A helical minibinder against an RNase H type-1 domain from Triticinae

The starting design is a 67-residue minibinder that lays its second and third helices against a helical stretch near the target's C-terminus and the neighbouring loops. The target is an RNase H type-1 domain-containing protein from Triticinae, possibly a single domain of it. All structures and outcomes here are computational, judged from predicted complexes and not from an assay.

Target sequence: MGIIALTYNFVNASSSKASMKKGGWHCPPRGFVKLNVDASFDHDMLKGTMGAVLRDDKGRFIAGRNEKIDHCADVLMAEALALKFGLTLAQRAGCNRLIINSDNLEVIETMQDGGQSTGAAAAIFDDCFHYACDFIVTRFEHCNREANRVAHELAKLARFSSTSDWFEEPINEIVLFLTNDVLIISNE

Starting binder sequence: MKKKLSLEEFVEALKALIERGKSGEISKEEARDEMIDLLGRISLKDRIKFYKEHLDLIGEYVDVKRQ

The two are predicted to dock like this:
């Protein structure tokens, strides 16, 4: 077993690659924390919301965050902002080894290429790359939407509230999605 | 409609399910099917309470599925 140090340019973790890339949310390897990020974007209003959630290797909630995005140029910028705030949440939670999932393939590919981007999100991706360098290990992985449900629900909740952070105890609105991911939809 | 369970009854059934999974008496697929049945027999309020009060059992169940 090699130590998975820093970002590897491959599509999944160290176990079965094909089955881990399909299906629902799956727990990260022992010693890792998984960060899921998601954003919504309103093309007409040029605003959105974002959500981020951290879960340990048993799928247990560590921390979560949601926020409104008052001004953003496009969906990629919204997703990059979600990633940035998710990485800062992971830093505040004291995580050292991090697997980061987004259902936006461009976000993941950009970070796998060292955060290089052109356009409105370029500065945000630069920040994300610098934050990612502060962890001992990071791995960026694309996930499907079913595997990103908790982050999606946190982003949705931000439409009706101000910015919120949660540590240790999740809000009731996401608990059923947390349990579904590990008790019903679970990885093999 | 199947018989409902109290939270205490659900926790005891889950402990038994975990032990059978650890021993190999049931497969991980069988354990998942039984978990789905058990979850359908408690209220949503009790499922939230279960999560908050029994994180250790959730971890043990995840371990059964990882075998």
């Amino acid at each position: 077993m090699g130590i998975i140090a820093l970002t590897y340019n491959f599509v999944n973790a160290s176990s079965s690659k094909a089955s881990m890339k399909k299906g629902g949310w799956h727990c990260p390897p022992r010693g890792f924390v998984k960060l899921n990020v998601d954003a919504s974007f309103d093309h007409d209003m040029l605003k959105g919301t974002m959500g981020a959630v951290l879960r340990d290797d048993k799928g247990r909630f560590i921390a979560g965050r949601n926020e409104k995005i008052d001004h953003c140029a496009d969906v990629l910028m919204a997703e990059a902002l979600a990633l940035k705030f998710g990485l800062t949440l992971a830093q505040r939670a004291g995580c050292n080894r991090l697997i980061i999932n987004s259902d936006n393939l461009e976000v993941i590919e950009t970070m796998q290429d060292g955060g290089q981007s052109t356009g409105a999100a370029a500065a945000i991706f630069d920040d994300c790359f610098h934050y990612a360098c502060d962890f001992i290990v990071t791995r960026f992985e694309h996930c499907n939407r079913e595997a990103n449900r908790v982050a999606h629900e946190l982003a949705k909740l931000a439409r009706f509230s101000s910015t919120s952070d949660w540590f240790e105890e999740p809000i009731n609105e996401i608990v059923l999605f947390l349990t579904n991911d590990v008790l019903i939809i679970s990885n093999e | 409609m199947k018989k409902k369970l109290s939270l205490e009854e659900f926790v005891e059934a889950l402990k038994a399910l975990i032990e059978r999974g650890k021993s190999g008496e049931i497969s991980k697929e069988e354990a998942r099917d039984e978990m789905i049945d058990l979850l359908g027999r408690i209220s949503l309020k009790d499922r939230i309470k279960f999560y908050k009060e029994h994180l250790d059992l959730i971890g043990e169940y995840v371990d059964v599925k990882r075998q």

The binder's second helix covers target Leu183 and Ile184. Its third runs past target Leu176, Val175 and Glu169 to the loop spanning Asp57 to Phe61. Each variant edits the binder and is compared with the parent sequence, the best design up to that point.

The first variant changes Gly59 to Thr in the third helix, where the glycine only grazes target Lys58. Predicted binding is essentially unchanged, and the edit is not kept. Threonine packs against that lysine, but small gains and losses elsewhere appear to cancel.

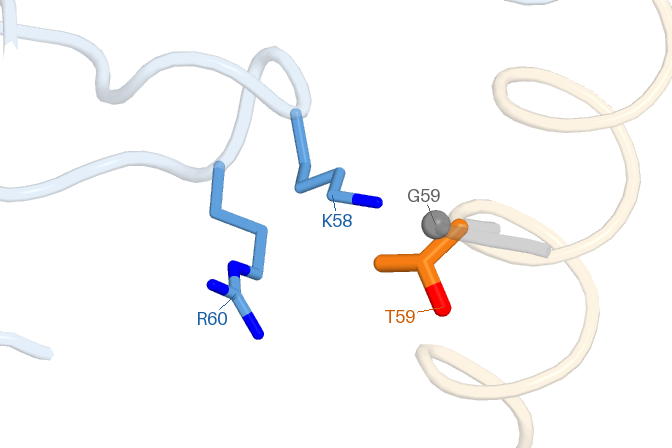
Binder Gly59 to Thr near target Lys58 and Arg60, with the old side chain gray, the new one orange and target residues blue. In every panel, a dashed line is a polar contact in that particular model; the discussion ignores those that don't recur across predictions.

The next variant combines Arg32 to Val with Lys52 to His. Arg32 hydrogen-bonds to the backbone of target Ile184, while Lys52 forms a salt bridge with target Glu169 and a hydrogen bond with Asn172. The pair underperforms in silico, and no reliable complex emerges. Shortening these charged side chains may remove useful polar links, though either edit could be responsible.

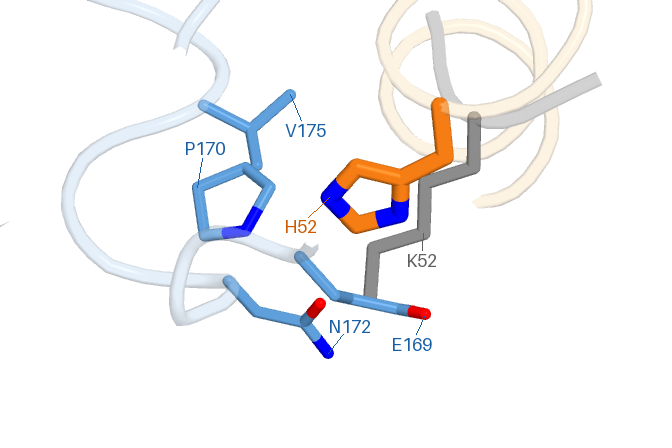
Lys52 to His, overlaid on the parent's pose, with target Glu169, Pro170, Asn172 and Val175.

Phe50 to Gln alters a third-helix residue that only brushes target Leu183. Predicted affinity is lower, and the binder's placement becomes uncertain. So faint a contact does not explain the loss; the ring may instead support the binder's own fold.

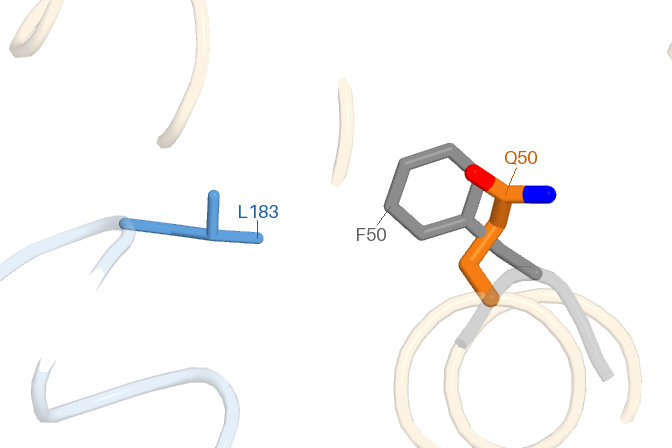
Phe50 to Gln, overlaid on the parent's pose, with target Leu183.

Leu39 to Tyr is tried together with Tyr51 to Trp. Leu39 rests on target Leu183 and Ile184. Tyr51 lies against target Pro170, Val175, Leu178 and Thr179 and hydrogen-bonds to the backbone of Phe61. Predicted binding is reduced, with no dependable pose. Both replacements add bulk at occupied sites, and tryptophan lacks the tyrosine hydroxyl, but their effects cannot be separated.

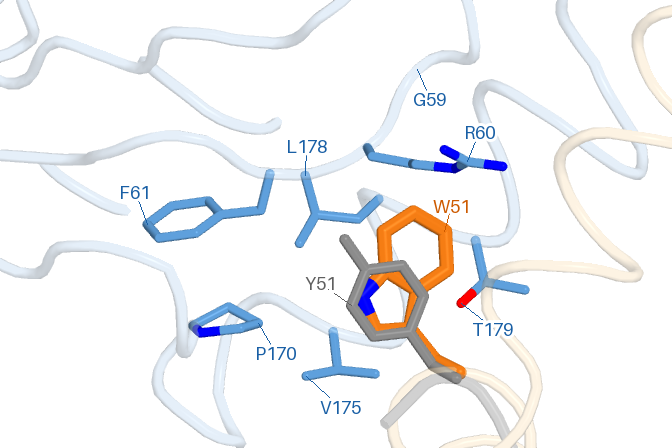
Tyr51 to Trp among target Gly59, Arg60, Phe61, Pro170, Val175, Leu178 and Thr179.

Another variant pairs Leu44 to Ile, at a contact with target Leu176, and Phe50 to Tyr, at the fringe of target Leu183. It underperforms in silico and cannot be placed with confidence. Both Phe50 replacements add polarity, which a partly buried site might resist, although the isoleucine could also contribute.

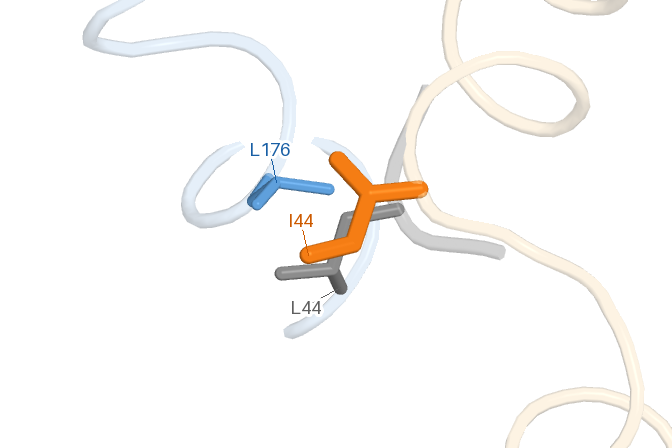
Leu44 to Ile, overlaid on the parent's pose, with target Leu176.

Leu14 to Phe falls in the first helix, where the leucine has no consistent contact with the target. Predicted affinity is much higher, and this variant becomes the parent sequence. The longer ring reaches target Leu183, joining binder Met35, Leu39 and Tyr61. It probably completes a nonpolar enclosure that shields this leucine from water.

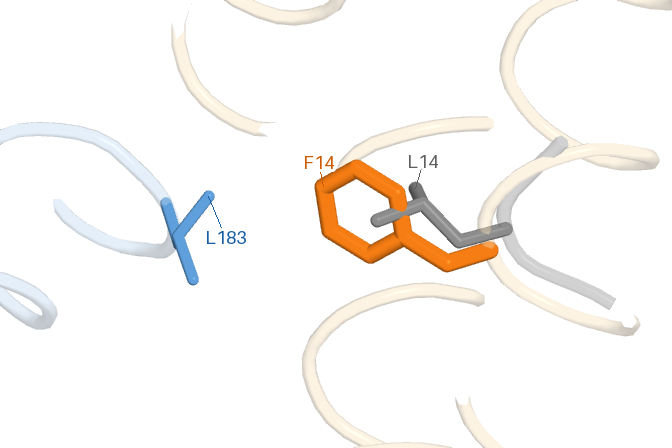
Leu14 to Phe beside target Leu183.

Met35 to Ala trims a second-helix side chain that also lies against target Leu183. Predicted binding is reduced. Alanine scarcely reaches the leucine, and binder Arg47 loses its hydrogen bonds to target Thr179 and Asn180. A gap in the enclosure may loosen the surrounding interface.

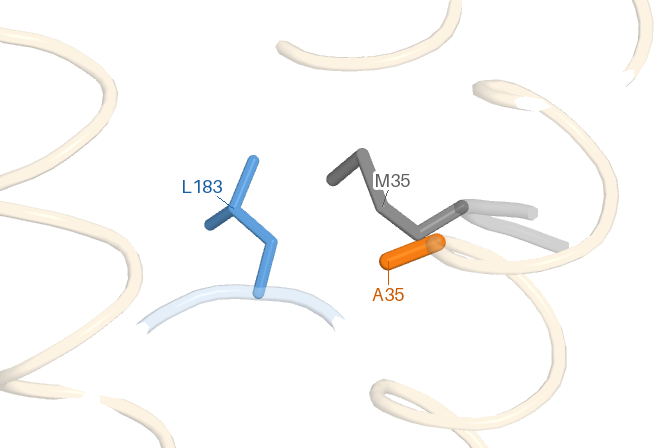
Met35 to Ala beside target Leu183.

Leu39 to Lys revisits the contact with target Leu183 and Ile184. Predicted affinity is far lower, and no convincing pose remains. Burying a charge against hydrocarbon is costly. Together with the earlier tyrosine variant, this suggests a site suited to a nonpolar side chain of moderate size.

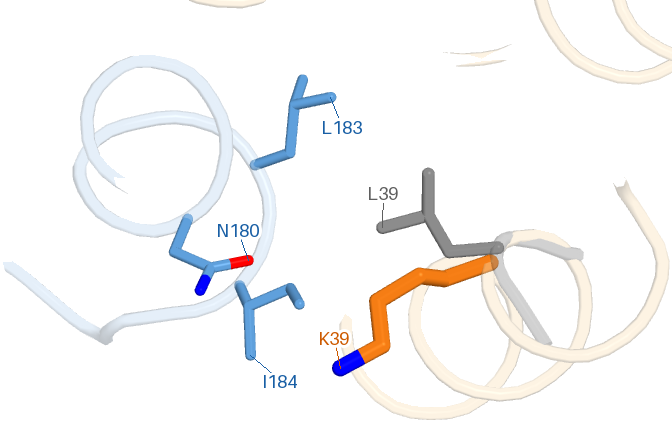
Leu39 to Lys, overlaid on the parent's pose, with target Asn180, Leu183 and Ile184.

Ile58 to Trp enlarges a third-helix residue in marginal contact with target Val182 and Leu183. The variant underperforms badly in silico, leaving the binding mode unresolved. The indole may be too large for the space, a reminder that a light contact need not mean spare room.

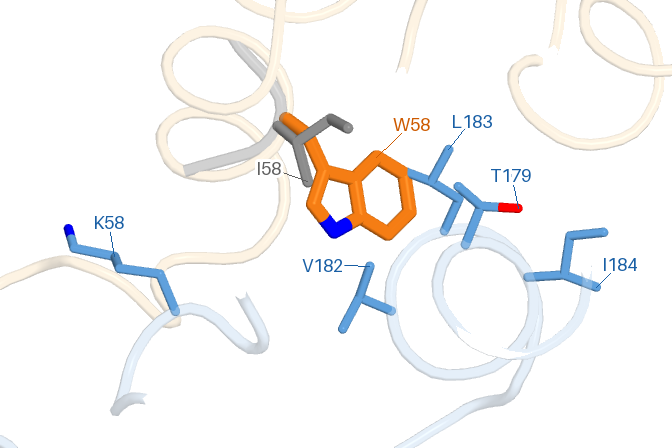
Ile58 to Trp, overlaid on the parent's pose, with target Lys58, Thr179, Val182, Leu183 and Ile184.

Leu55 to Tyr and Lys65 to Gln come together in the third helix. Leu55 now just skims target Arg60, and Lys65 hydrogen-bonds to the backbone of target Val182. Predicted binding is greatly improved, and both edits enter the parent sequence. Tyr55 packs along target Lys58, Gly59 and Arg60 and hydrogen-bonds to their backbone, while Gln65 makes no lasting contact. A ring tipped with a hydroxyl plausibly suits this exposed loop, though the pairing leaves each edit's share unknown.

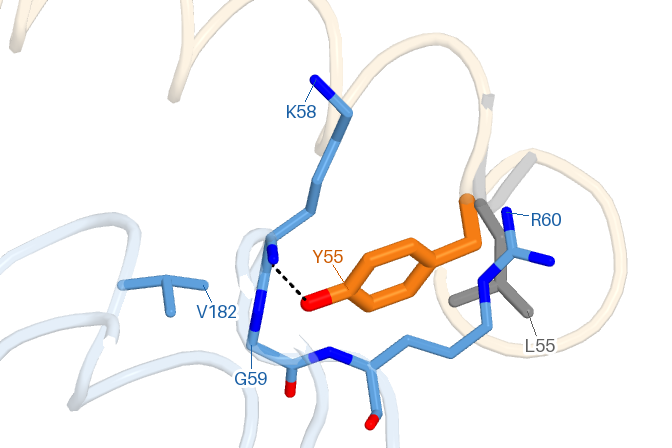
Leu55 to Tyr with target Lys58, Gly59, Arg60 and Val182.

Asp56 to Tyr is then combined with Tyr61 to Ile. The aspartate lies at the edge of target Arg60, and the tyrosine covers target Leu183. Predicted affinity falls sharply, and the complex has no trustworthy pose. The cause could be the loss of an acid beside a basic loop, the loss of aromatic cover over the leucine, or both.

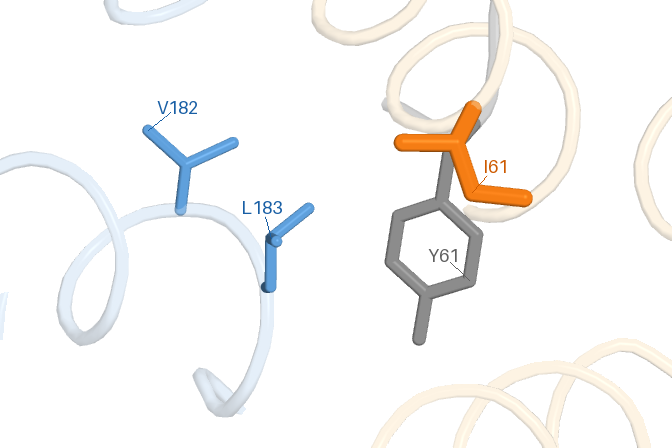
Tyr61 to Ile near target Val182 and Leu183.

Ile48 to Gln changes a residue resting on target Asn172 and Val175. Predicted binding stays about level, so the parent sequence stands. Glutamine keeps both contacts and adds a hydrogen bond to the backbone of target Asn172. That bond may only repay the cost of removing water from the amide.

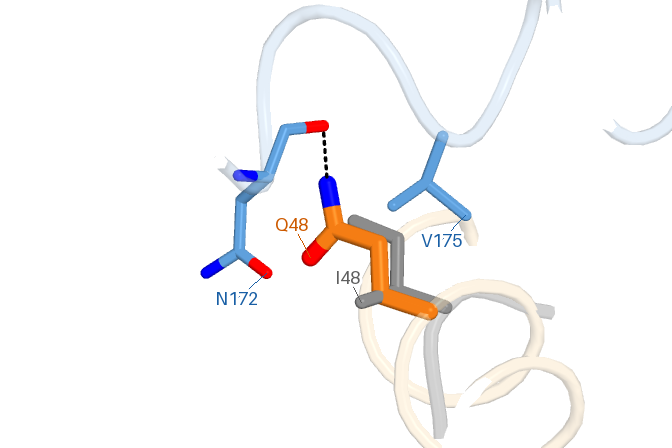
Ile48 to Gln with target Asn172 and Val175.

Tyr55 to Arg replaces the ring that lies along target Lys58, Gly59 and Arg60 and bonds to their backbone. Predicted binding is greatly reduced. Arginine gives up these contacts and hydrogen-bonds to the backbone of target Glu168 instead. Its positive charge is probably a poor match for the basic loop, and the single edit supports an important role for the tyrosine.

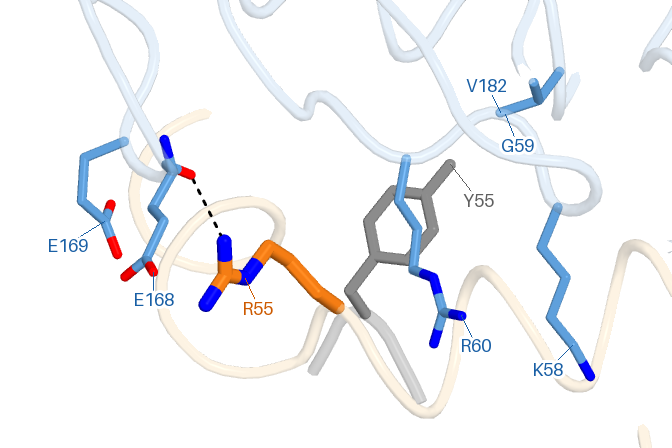
Tyr55 to Arg with target Lys58, Gly59, Arg60, Glu168, Glu169 and Val182.

Arg47 to Ile edits a third-helix residue that leans on target Leu176 and hydrogen-bonds to Thr179 and Asn180. The variant outperforms the parent sequence in silico and replaces it. Isoleucine gives up the hydrogen bonds and packs against target Leu176 and Thr179. A compact nonpolar group likely fits this helix face better than a flexible, charged one that must shed water.

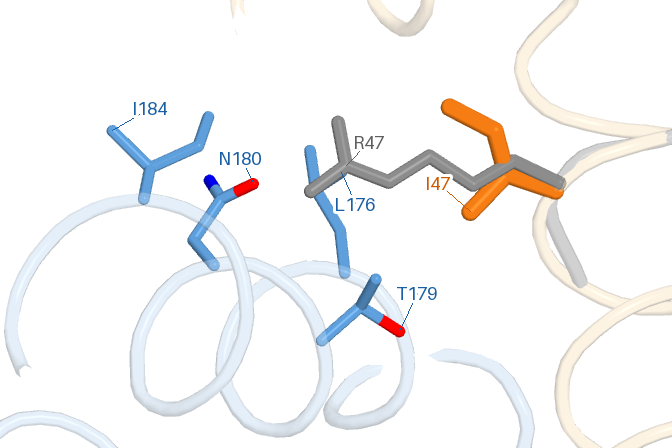
Arg47 to Ile with target Leu176, Thr179, Asn180 and Ile184.

Met35 to Leu accompanies Tyr55 to Ile, altering the contacts with target Leu183 and with the target loop from Lys58 to Arg60, respectively. Predicted affinity is much lower. Leu35 still meets target Leu183, whereas Ile55 touches only target Arg60 and makes no backbone hydrogen bonds. The loss echoes the Arg55 variant, but an effect of Leu35 cannot be excluded.

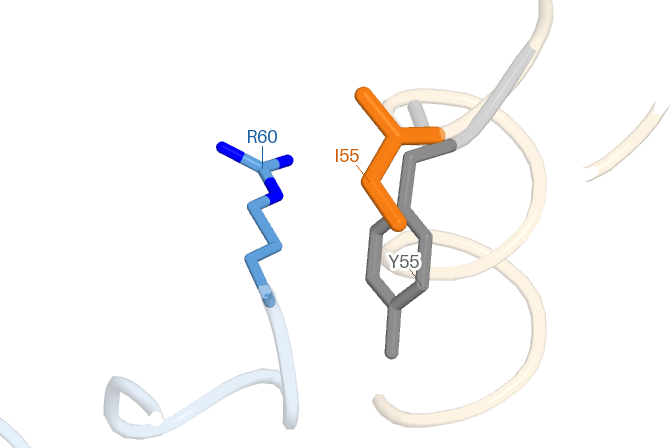
Tyr55 to Ile, with the parent overlaid on the variant's pose, beside target Arg60.

Leu44 to Ala shortens a side chain lying on target Leu176. Predicted binding hardly moves, and the edit is not adopted. Alanine still touches that leucine, as Ile47 does, so extra bulk here seems dispensable.

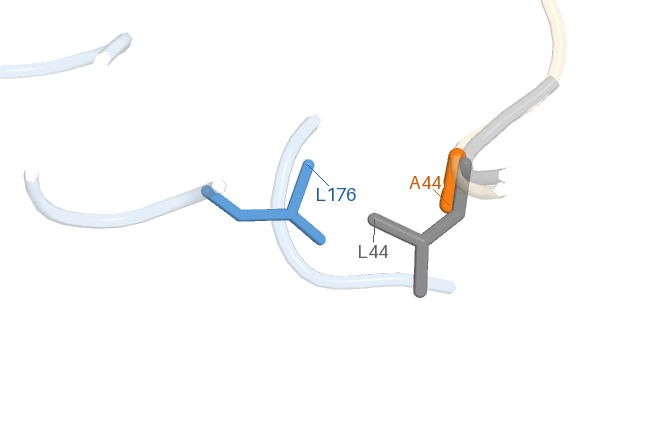
Leu44 to Ala, with the parent overlaid on the variant's pose, beside target Leu176.

The best design carries Leu14 to Phe, Arg47 to Ile, Leu55 to Tyr and Lys65 to Gln. Its interface is confidently modelled, and its predicted affinity is far higher than that of the starting design.

Final binder sequence: MKKKLSLEEFVEAFKALIERGKSGEISKEEARDEMIDLLGRISLKDIIKFYKEHYDLIGEYVDVQRQ

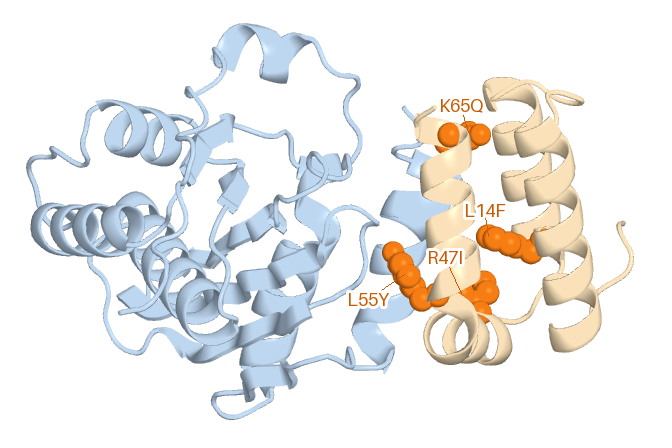
The whole final complex, with the target pale blue, the binder pale orange and the side chains that differ from the start as orange spheres.

Against this target, the predictions favor a close nonpolar enclosure around Leu183 and Ile184, supplied by binder Phe14, Met35, Ile36, Leu39 and Tyr61. Along the same target helix, they prefer isoleucine to arginine at binder position 47, facing target Leu176 and Thr179, while position 44 tolerates alanine and position 48 glutamine. Binder Tyr51 and Tyr55 combine ring packing with hydrogen bonds to the backbone of the target loop from Lys58 to Phe61. In the final model, binder Asp56 pairs with target Arg60, binder Asp63 with target Arg30 and Lys58, and binder Lys52 bonds to target Asn172, although none of these is tested alone. The predictions argue against a positive charge at binder positions 39 and 55, alanine at 35, tryptophan at 58 and a polar replacement for Phe50.